Shaping a nanobody against an archaeal Roadblock/LAMTOR2 domain

The target was a Roadblock/LAMTOR2 domain-containing protein from Archaea.

Target sequence: MQNTLDALRLIPHVRSVTVLSEGAQQNGIEYNEIQQLLANKKKISLIGKNGCAIFFSNKSSILVIQSEPHVNLGAIDLVLNSIE

Its site combined helical residues (Ile29, Glu30, Glu33, Ile34, Leu37), strand residues (including Ile44, Leu46, Ala53, Phe55 and Gln66) and a loop bearing Lys49 and Asn50. The binder was a 125-residue nanobody, numbered sequentially rather than by an antibody scheme.

Starting binder: QVQLVESGGGLVQAGGSLRLSCAASGRISGIFLTGWFRQAPGKEREFVAAIYRYVDVTYYADSVKGRFTISRDNAKNTVYLQMNSLKPEDTAVYYCAATKKYSEDVSPPENYQYWGQGTQVTVSS

In silico complex, binder last:
Amino acid sequence: MQNTLDALRLIPHVRSVTVLSEGAQQNGIEYNEIQQLLANKKKISLIGKNGCAIFFSNKSSILVIQSEPHVNLGAIDLVLNSIE
Amino acid sequence: QVQLVESGGGLVQAGGSLRLSCAASGRISGIFLTGWFRQAPGKEREFVAAIYRYVDVTYYADSVKGRFTISRDNAKNTVYLQMNSLKPEDTAVYYCAATKKYSEDVSPPENYQYWGQGTQVTVSS
Repeated sequence: MQNTLDALRLIPHVRSVTVLSEGAQQNGIEYNEIQQLLANKKKISLIGKNGCAIFFSNKSSILVIQSEPHVNLGAIDLVLNSIE
Repeated sequence: QVQLVESGGGLVQAGGSLRLSCAASGRISGIFLTGWFRQAPGKEREFVAAIYRYVDVTYYADSVKGRFTISRDNAKNTVYLQMNSLKPEDTAVYYCAATKKYSEDVSPPENYQYWGQGTQVTVSS
């Protein structure tokens, strides 16, 4: 997990990589709301004019990746596909 | 069970500015996306701007890009639309809309579950 987070953070134009964990007090409410939003999807990508965000489900955690609009989304996907 | 209340509309001269507010109350847990739409007489309701609650991603219609800015204050459950360099073509009723559901396209009005009653913006020449 930590190597994956580090790899994501090194991708040019990635602004942040945050982990939301089930039951974590500060992130517990946000985790539940985003989990419901994801439903049974593995990933949701939000691509906007000012930036991008990706929500990625990984067992009992959710990765939140925020980036500048020019990020290489394919590079992010390659790192995410390596998670098992 | 979600109430959206717009405020900040009014009459303004071309080149002027207005700031609209959309305050959400009620069962607001899970609101994910909030947007602004507008409708001029005889026209269809059109998308203006949208913002996500949890991440800093925004969308703008081409007609307002560079002039309007959407922002949020999650502590107050309020979304704002700063409208600068206003033109007579911006005259419309502006509606706040919100949803708890994901969709790939933020611009169709049918993707929004909750709507305010609207606030009139009139831009005179």

Every structure and every effect on binding described here came from computation, not experiment. Each trial made substitutions in the parent, the best binder so far, and was compared with it.

Trial 1 combined K101H and Y102N in CDR3. Lys101 grazed the target's Leu37, while Tyr102 lay against its Leu37, Ile44 and Leu46. If both substitutions were made, binding was predicted to be far poorer. No reliable pose emerged. A small polar asparagine may have suited this hydrophobic patch badly, but the two effects could not be separated.

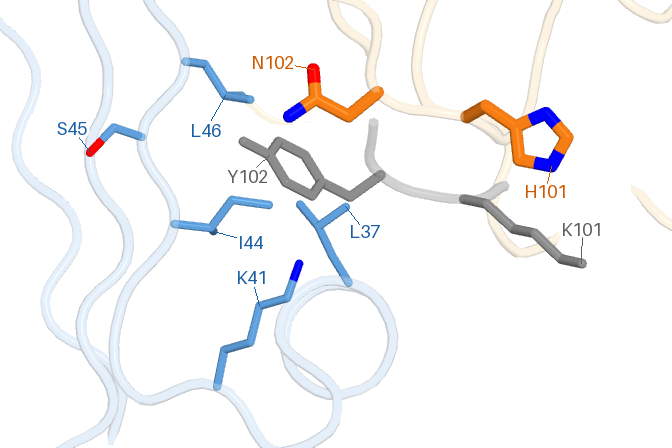
Y102N and K101H near target Leu37, Ile44 and Leu46, with old side chains gray, new ones orange and target residues blue. Throughout, dashed lines are the polar contacts of just the one model drawn; the text goes by what most predictions agree on, which may be fewer bonds.

Trial 2 made V55I in CDR2, where valine nestled against the target's Ala53, Phe55 and Gln66. Engineered into the parent, the substitution greatly loosened predicted binding and left no dependable pose. Isoleucine adds only one carbon, which suggested very little spare room.

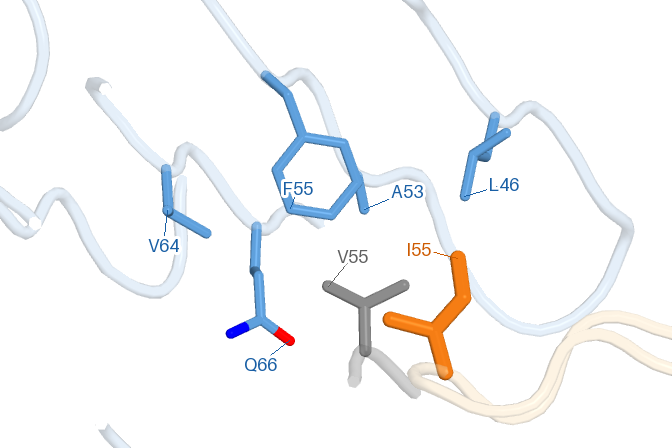
V55I beside target Ala53, Phe55 and Gln66.

Trial 3 paired T58S with Y102M. In CDR2, Thr58 hydrogen-bonded to the target's Asn50 through backbone and side chain; Tyr102 covered the hydrophobic patch. Should the binder carry both, its affinity was expected to fall. Ser58 kept those bonds and added a backbone bond to the target's Lys49, while Met102 reached Leu37 and Ile44 but not Leu46. Losing the rigid ring or the threonine methyl may have outweighed the new bond.

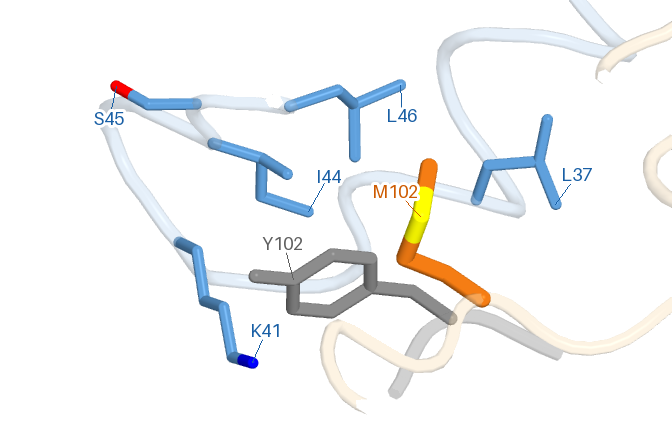
Y102M beside target Leu37, Ile44 and Leu46.

Trial 4 introduced V55Q and Y102L, replacing the valine against target Ala53 and Phe55 and the tyrosine over Leu37, Ile44 and Leu46. In the model, the variant seemed to bind far less strongly than the parent. It had no convincing pose. A longer, polar glutamine plausibly fitted the valine's site poorly, although Leu102 could have contributed.

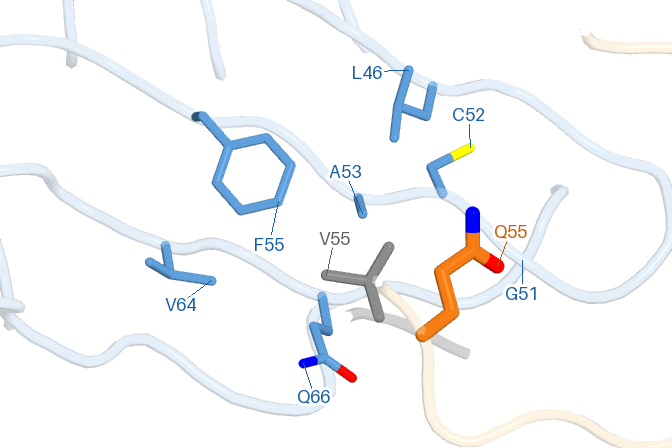
V55Q beside target Ala53, Phe55 and Gln66.

Trial 5 combined V57L with Y102H. In CDR2, Val57 touched the target's Leu46, Cys52 and Ala53, and Tyr102 still spanned its patch. After these substitutions, the binder was predicted to bind more tightly, and it became the parent. Leu57 retained the valine's contacts and extended to the target's Asn50 and Gly51, whereas His102 touched only Ile44. Leucine's longer reach was a plausible source of the gain, though it was not tested alone.

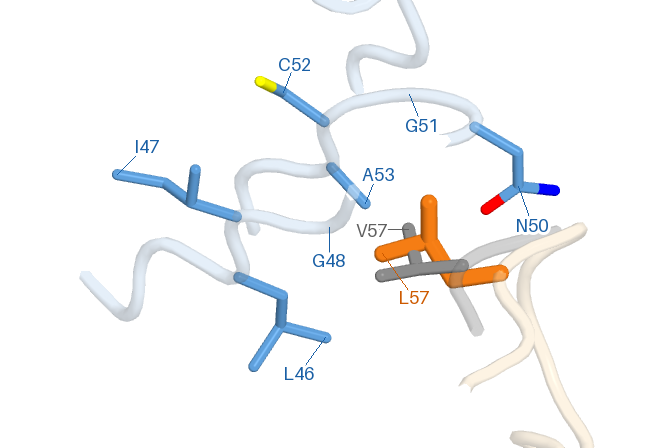
V57L among target Leu46, Asn50, Gly51, Cys52 and Ala53.

Trial 6 made G30Y in CDR1 and Y54F in CDR2. The Gly30 backbone and Tyr54 both hydrogen-bonded to the target's Glu33, and Tyr54 also rested on its Ile34 and Phe55. With both made, computed binding was poorer. Tyr30 found no stable contact, and Phe54 lay on Ile29, Glu33 and Ile34. The binder's Arg53 gained a salt bridge to Glu33, but its Ser29 lost a hydrogen bond there. Stripping several hydrogen bonds from that carboxylate was perhaps too costly.

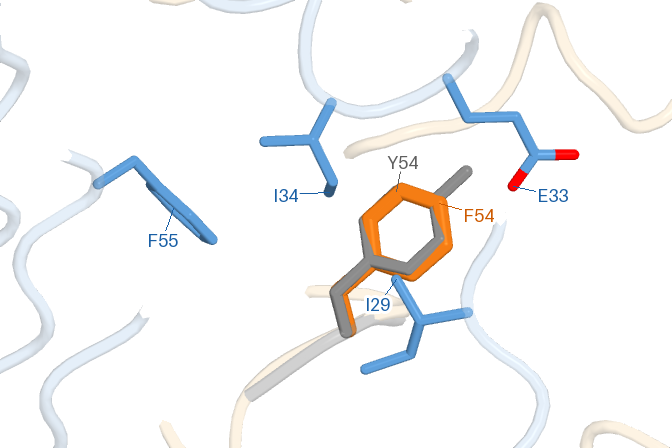
Y54F beside target Ile29, Glu33, Ile34 and Phe55.

Trial 7 tested T58W, at a threonine now held to the target's Asn50 only by a backbone hydrogen bond. Built into the parent, the substitution tightened modelled binding and was carried forward. Trp58 preserved the bond and laid its side chain against Asn50, although the binder's Leu57 lost touch with Ala53. The broad indole probably helped by covering more of the loop.

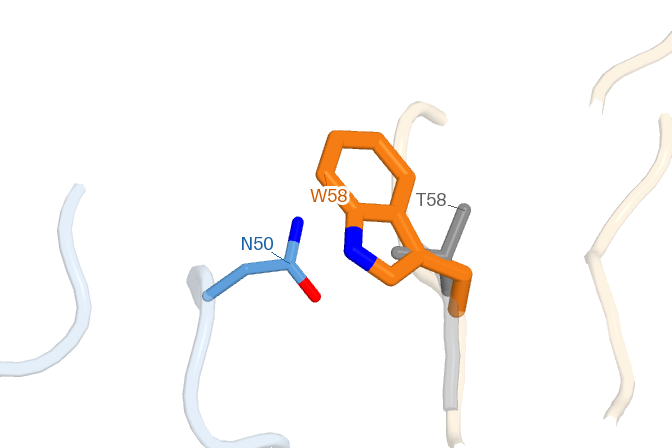
T58W beside target Asn50.

Trial 8 made D56E in CDR2, where the Asp56 backbone hydrogen-bonded to the target's Asn50 and Gln66. Should the binder carry it, affinity was expected to hold steady, and the parent was retained. Glu56 made the same bonds, as seemed reasonable for contacts that did not use the side chain.

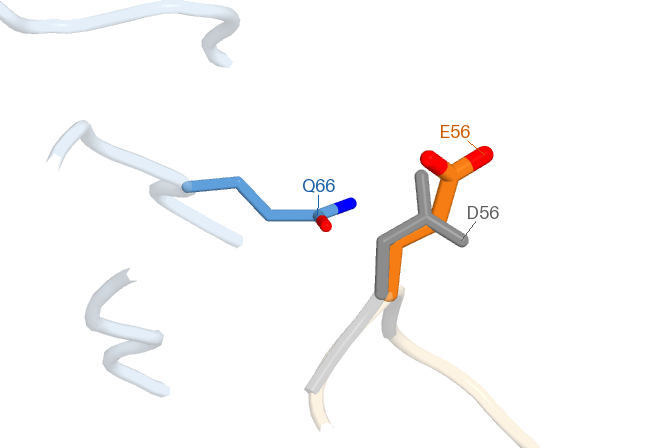
D56E beside target Gln66.

Trial 9 combined G30V with D56E. Gly30 now only brushed the target's Glu33, and Asp56 had its backbone bonds to Asn50 and Gln66. The variant appeared in the model to bind about as strongly as the parent and was not adopted. Val30 and Glu56 mirrored the old contacts. The binder's Tyr54 lost its hydrogen bond to Glu33, suggesting that this bond was dispensable.

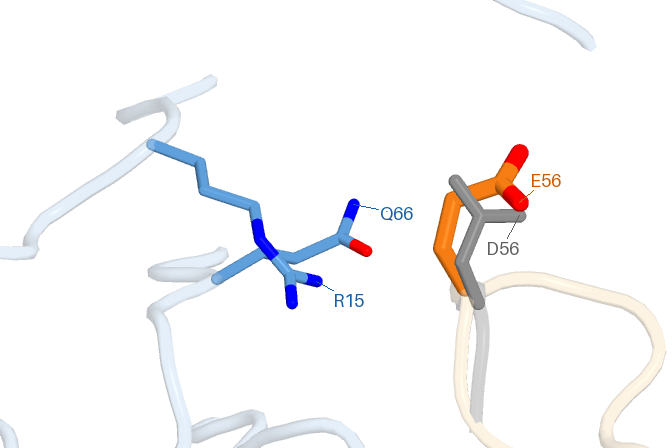
D56E with target Arg15 and Gln66.

Trial 10 paired W58S with H102W. Trp58 bonded to and covered the target's Asn50, while His102 touched its Ile44. After the exchange, predicted binding was much looser. Trp102 spanned Leu37, Ile44 and Leu46, but Ser58 scarcely met Asn50. The binder's Asp56 and Leu57 also lost Asn50, and its Tyr59 lost Gly48. CDR2 had apparently slipped from the loop, whether through losing one tryptophan or accommodating the other.

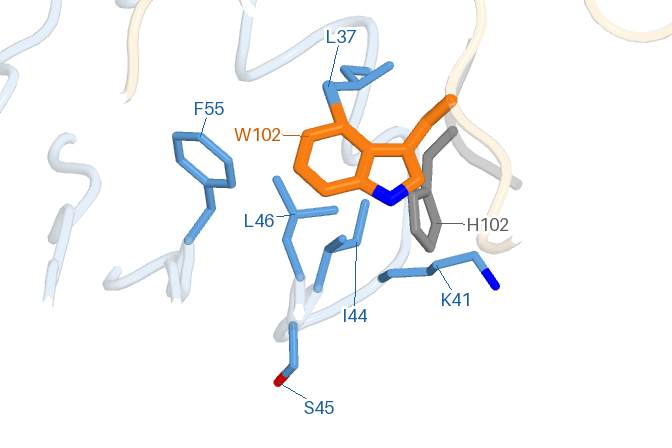
H102W beside target Leu37, Ile44 and Leu46.

Trial 11 made I28T and G30V in CDR1. Ile28 had no lasting target contact, and Gly30 skimmed the target's Glu33. If both were made, binding was predicted to be better, and this variant became the parent. Neither new residue added a contact, though the binder's Ser29 settled against Glu33 and Tyr54 gave up its hydrogen bond there. The contacts did not readily explain the gain. Since G30V had been neutral alongside D56E, Thr28 may have mattered, perhaps by altering the shape of CDR1.

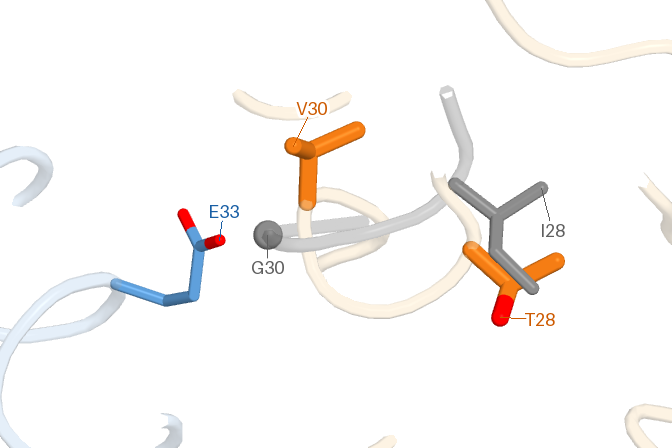
G30V and I28T with target Glu33.

Trial 12 tested F32M in CDR1, where phenylalanine sat against the target's Leu37, Leu46 and Phe55. Introduced into the parent, it loosened computed binding. Met32 kept Leu37 but turned toward Glu33 and Ile34, abandoning both strand residues, and the binder's Leu57 lost Asn50. The flat ring probably bridged helix and strands better than a flexible chain could.

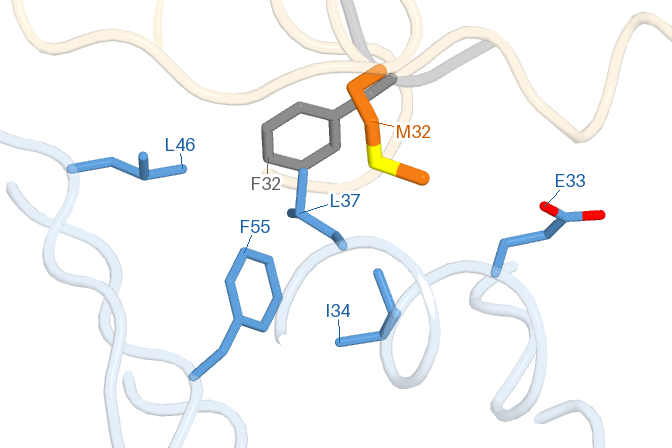
F32M among target Glu33, Ile34, Leu37, Leu46 and Phe55.

Trial 13 combined Y54K and D56Y. Tyr54 lay along the target's Glu30 and Ile34, and the Asp56 backbone bonded to its Asn50 and Gln66. Should the binder carry both, its predicted affinity would fall steeply. Lys54 formed a salt bridge with Glu33 and touched Ile29 and Ile34, while Tyr56 kept the backbone bonds. The charge pair may not have repaid the lost ring, or Tyr56 may have been unfavorable in ways the contacts did not show.

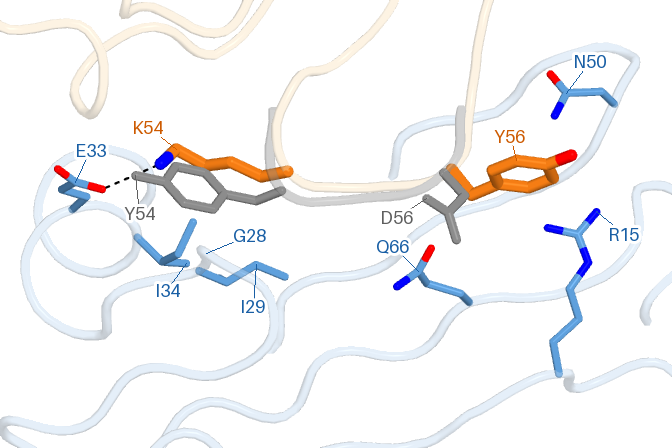
Y54K and D56Y with target Ile29, Glu33, Ile34, Asn50 and Gln66.

Trial 14 made V55L, at the valine seated against the target's Ala53, Phe55 and Gln66. By prediction, the variant bound far less strongly than the parent. No trustworthy pose was found. As with isoleucine, hydrophobic character was not enough, and the extra bulk probably did not fit.

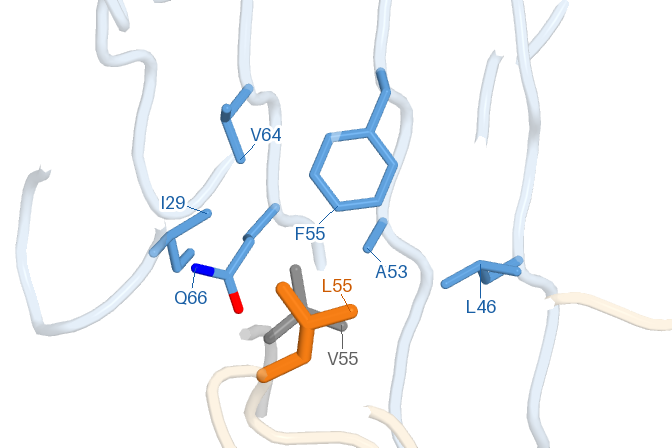
V55L beside target Ala53, Phe55 and Gln66.

Trial 15 paired Y54W with Y59T in CDR2. Tyr54 contacted the target's Glu30 and Ile34; Tyr59 hydrogen-bonded to its Ile47 backbone and rested on Gly48. After both substitutions, the binder was expected to bind much more loosely. Trp54 met Glu33 and Ile34, Thr59 only grazed Lys49, and the binder's Ser29 lost its hold on Glu33. Threonine was presumably too short to replace Tyr59, and the larger Trp54 may have disturbed CDR1.

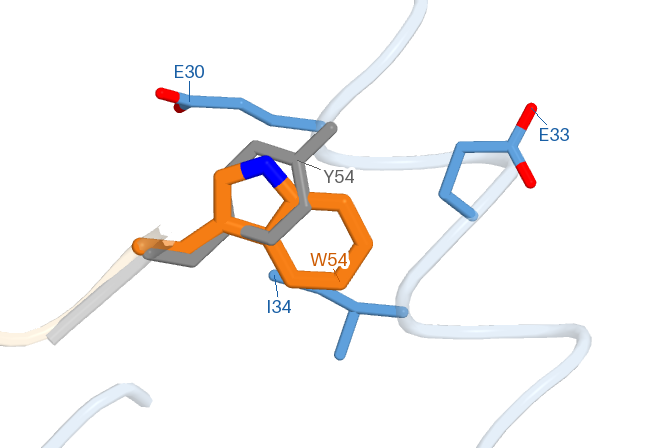
Y54W beside target Glu30, Glu33 and Ile34.

Trial 16 introduced Y52I and V55S in CDR2. Tyr52 leaned on the target's Leu46, and Val55 on its Ala53, Phe55 and Gln66. With these made, modelled binding was far poorer, and the pose was indeterminate. Serine may have left the valine's site underfilled, but losing the Tyr52 ring could also have been responsible.

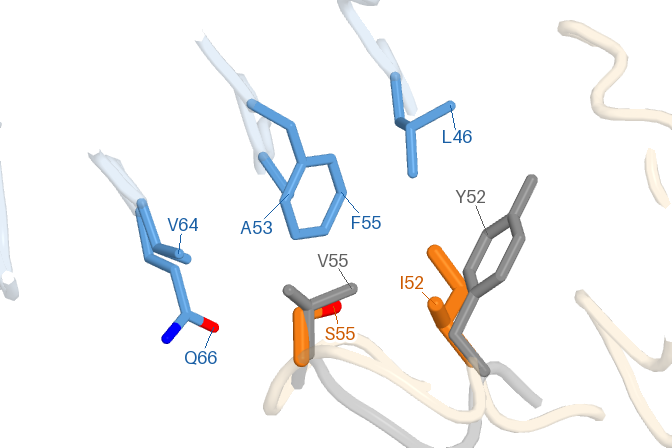
V55S and Y52I near target Leu46, Ala53, Phe55 and Gln66.

Trial 17 made the reversions V30G and L57V. Val30 lightly touched the target's Glu33, and Leu57 contacted its Leu46, Asn50 and Gly51. Placed in the parent, the pair loosened predicted binding. Gly30 still brushed Glu33 and Tyr54 regained its hydrogen bond there, but Val57 reached only Cys52. This supported the value of leucine's length, without excluding a role for Val30.

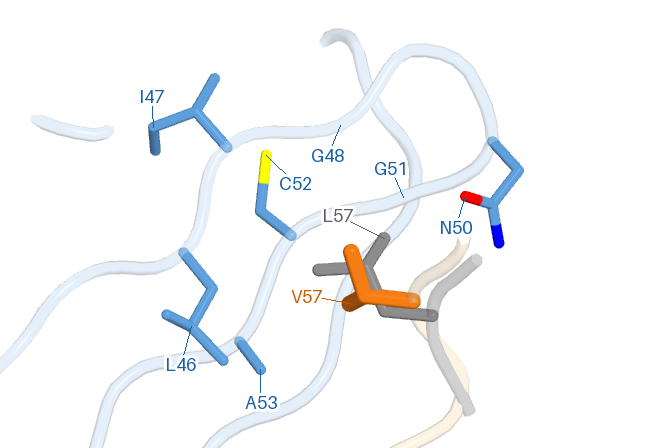
L57V among target Leu46, Asn50, Gly51 and Cys52.

The best design overall was that of trial 11, carrying I28T, G30V, V57L, T58W and Y102H. It had a confidently modelled interface and was predicted to bind far better than the starting nanobody.

Final binder: QVQLVESGGGLVQAGGSLRLSCAASGRTSVIFLTGWFRQAPGKEREFVAAIYRYVDLWYYADSVKGRFTISRDNAKNTVYLQMNSLKPEDTAVYYCAATKKHSEDVSPPENYQYWGQGTQVTVSS

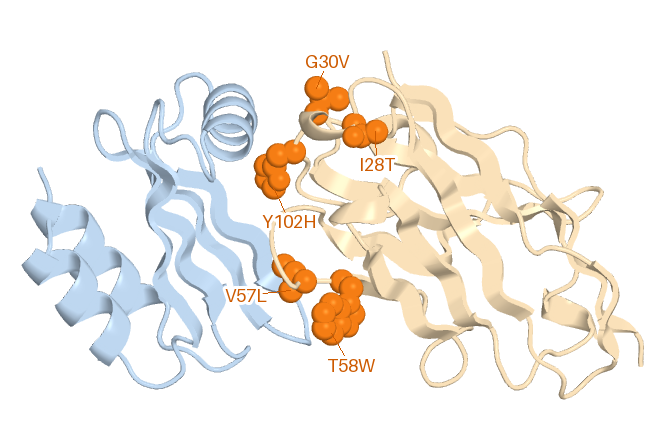
The final complex, with the target pale blue, the binder pale orange and side chains differing from the start as orange spheres.

For this target, the predictions favored an interface carried largely by CDR2. Binder position 55 preferred valine against the target's Ala53, Phe55 and Gln66, with even isoleucine or leucine strongly disfavored. Position 58 benefited from a broad aromatic side chain over the target's Asn50, and position 32 did better with phenylalanine than methionine across Leu37, Leu46 and Phe55. Position 56 bonded through its backbone and accepted either acidic residue.

On the weaker evidence of paired substitutions, the predictions favored leucine at binder position 57, histidine at 102, threonine at 28, valine at 30 and tyrosines at 52, 54 and 59, with Ser29 still hydrogen-bonded to the target's Glu33. They argued against enlarging Val55, pulling CDR2 away from the target's Asn50 loop, or counting on a salt bridge to Glu33 to offset other losses.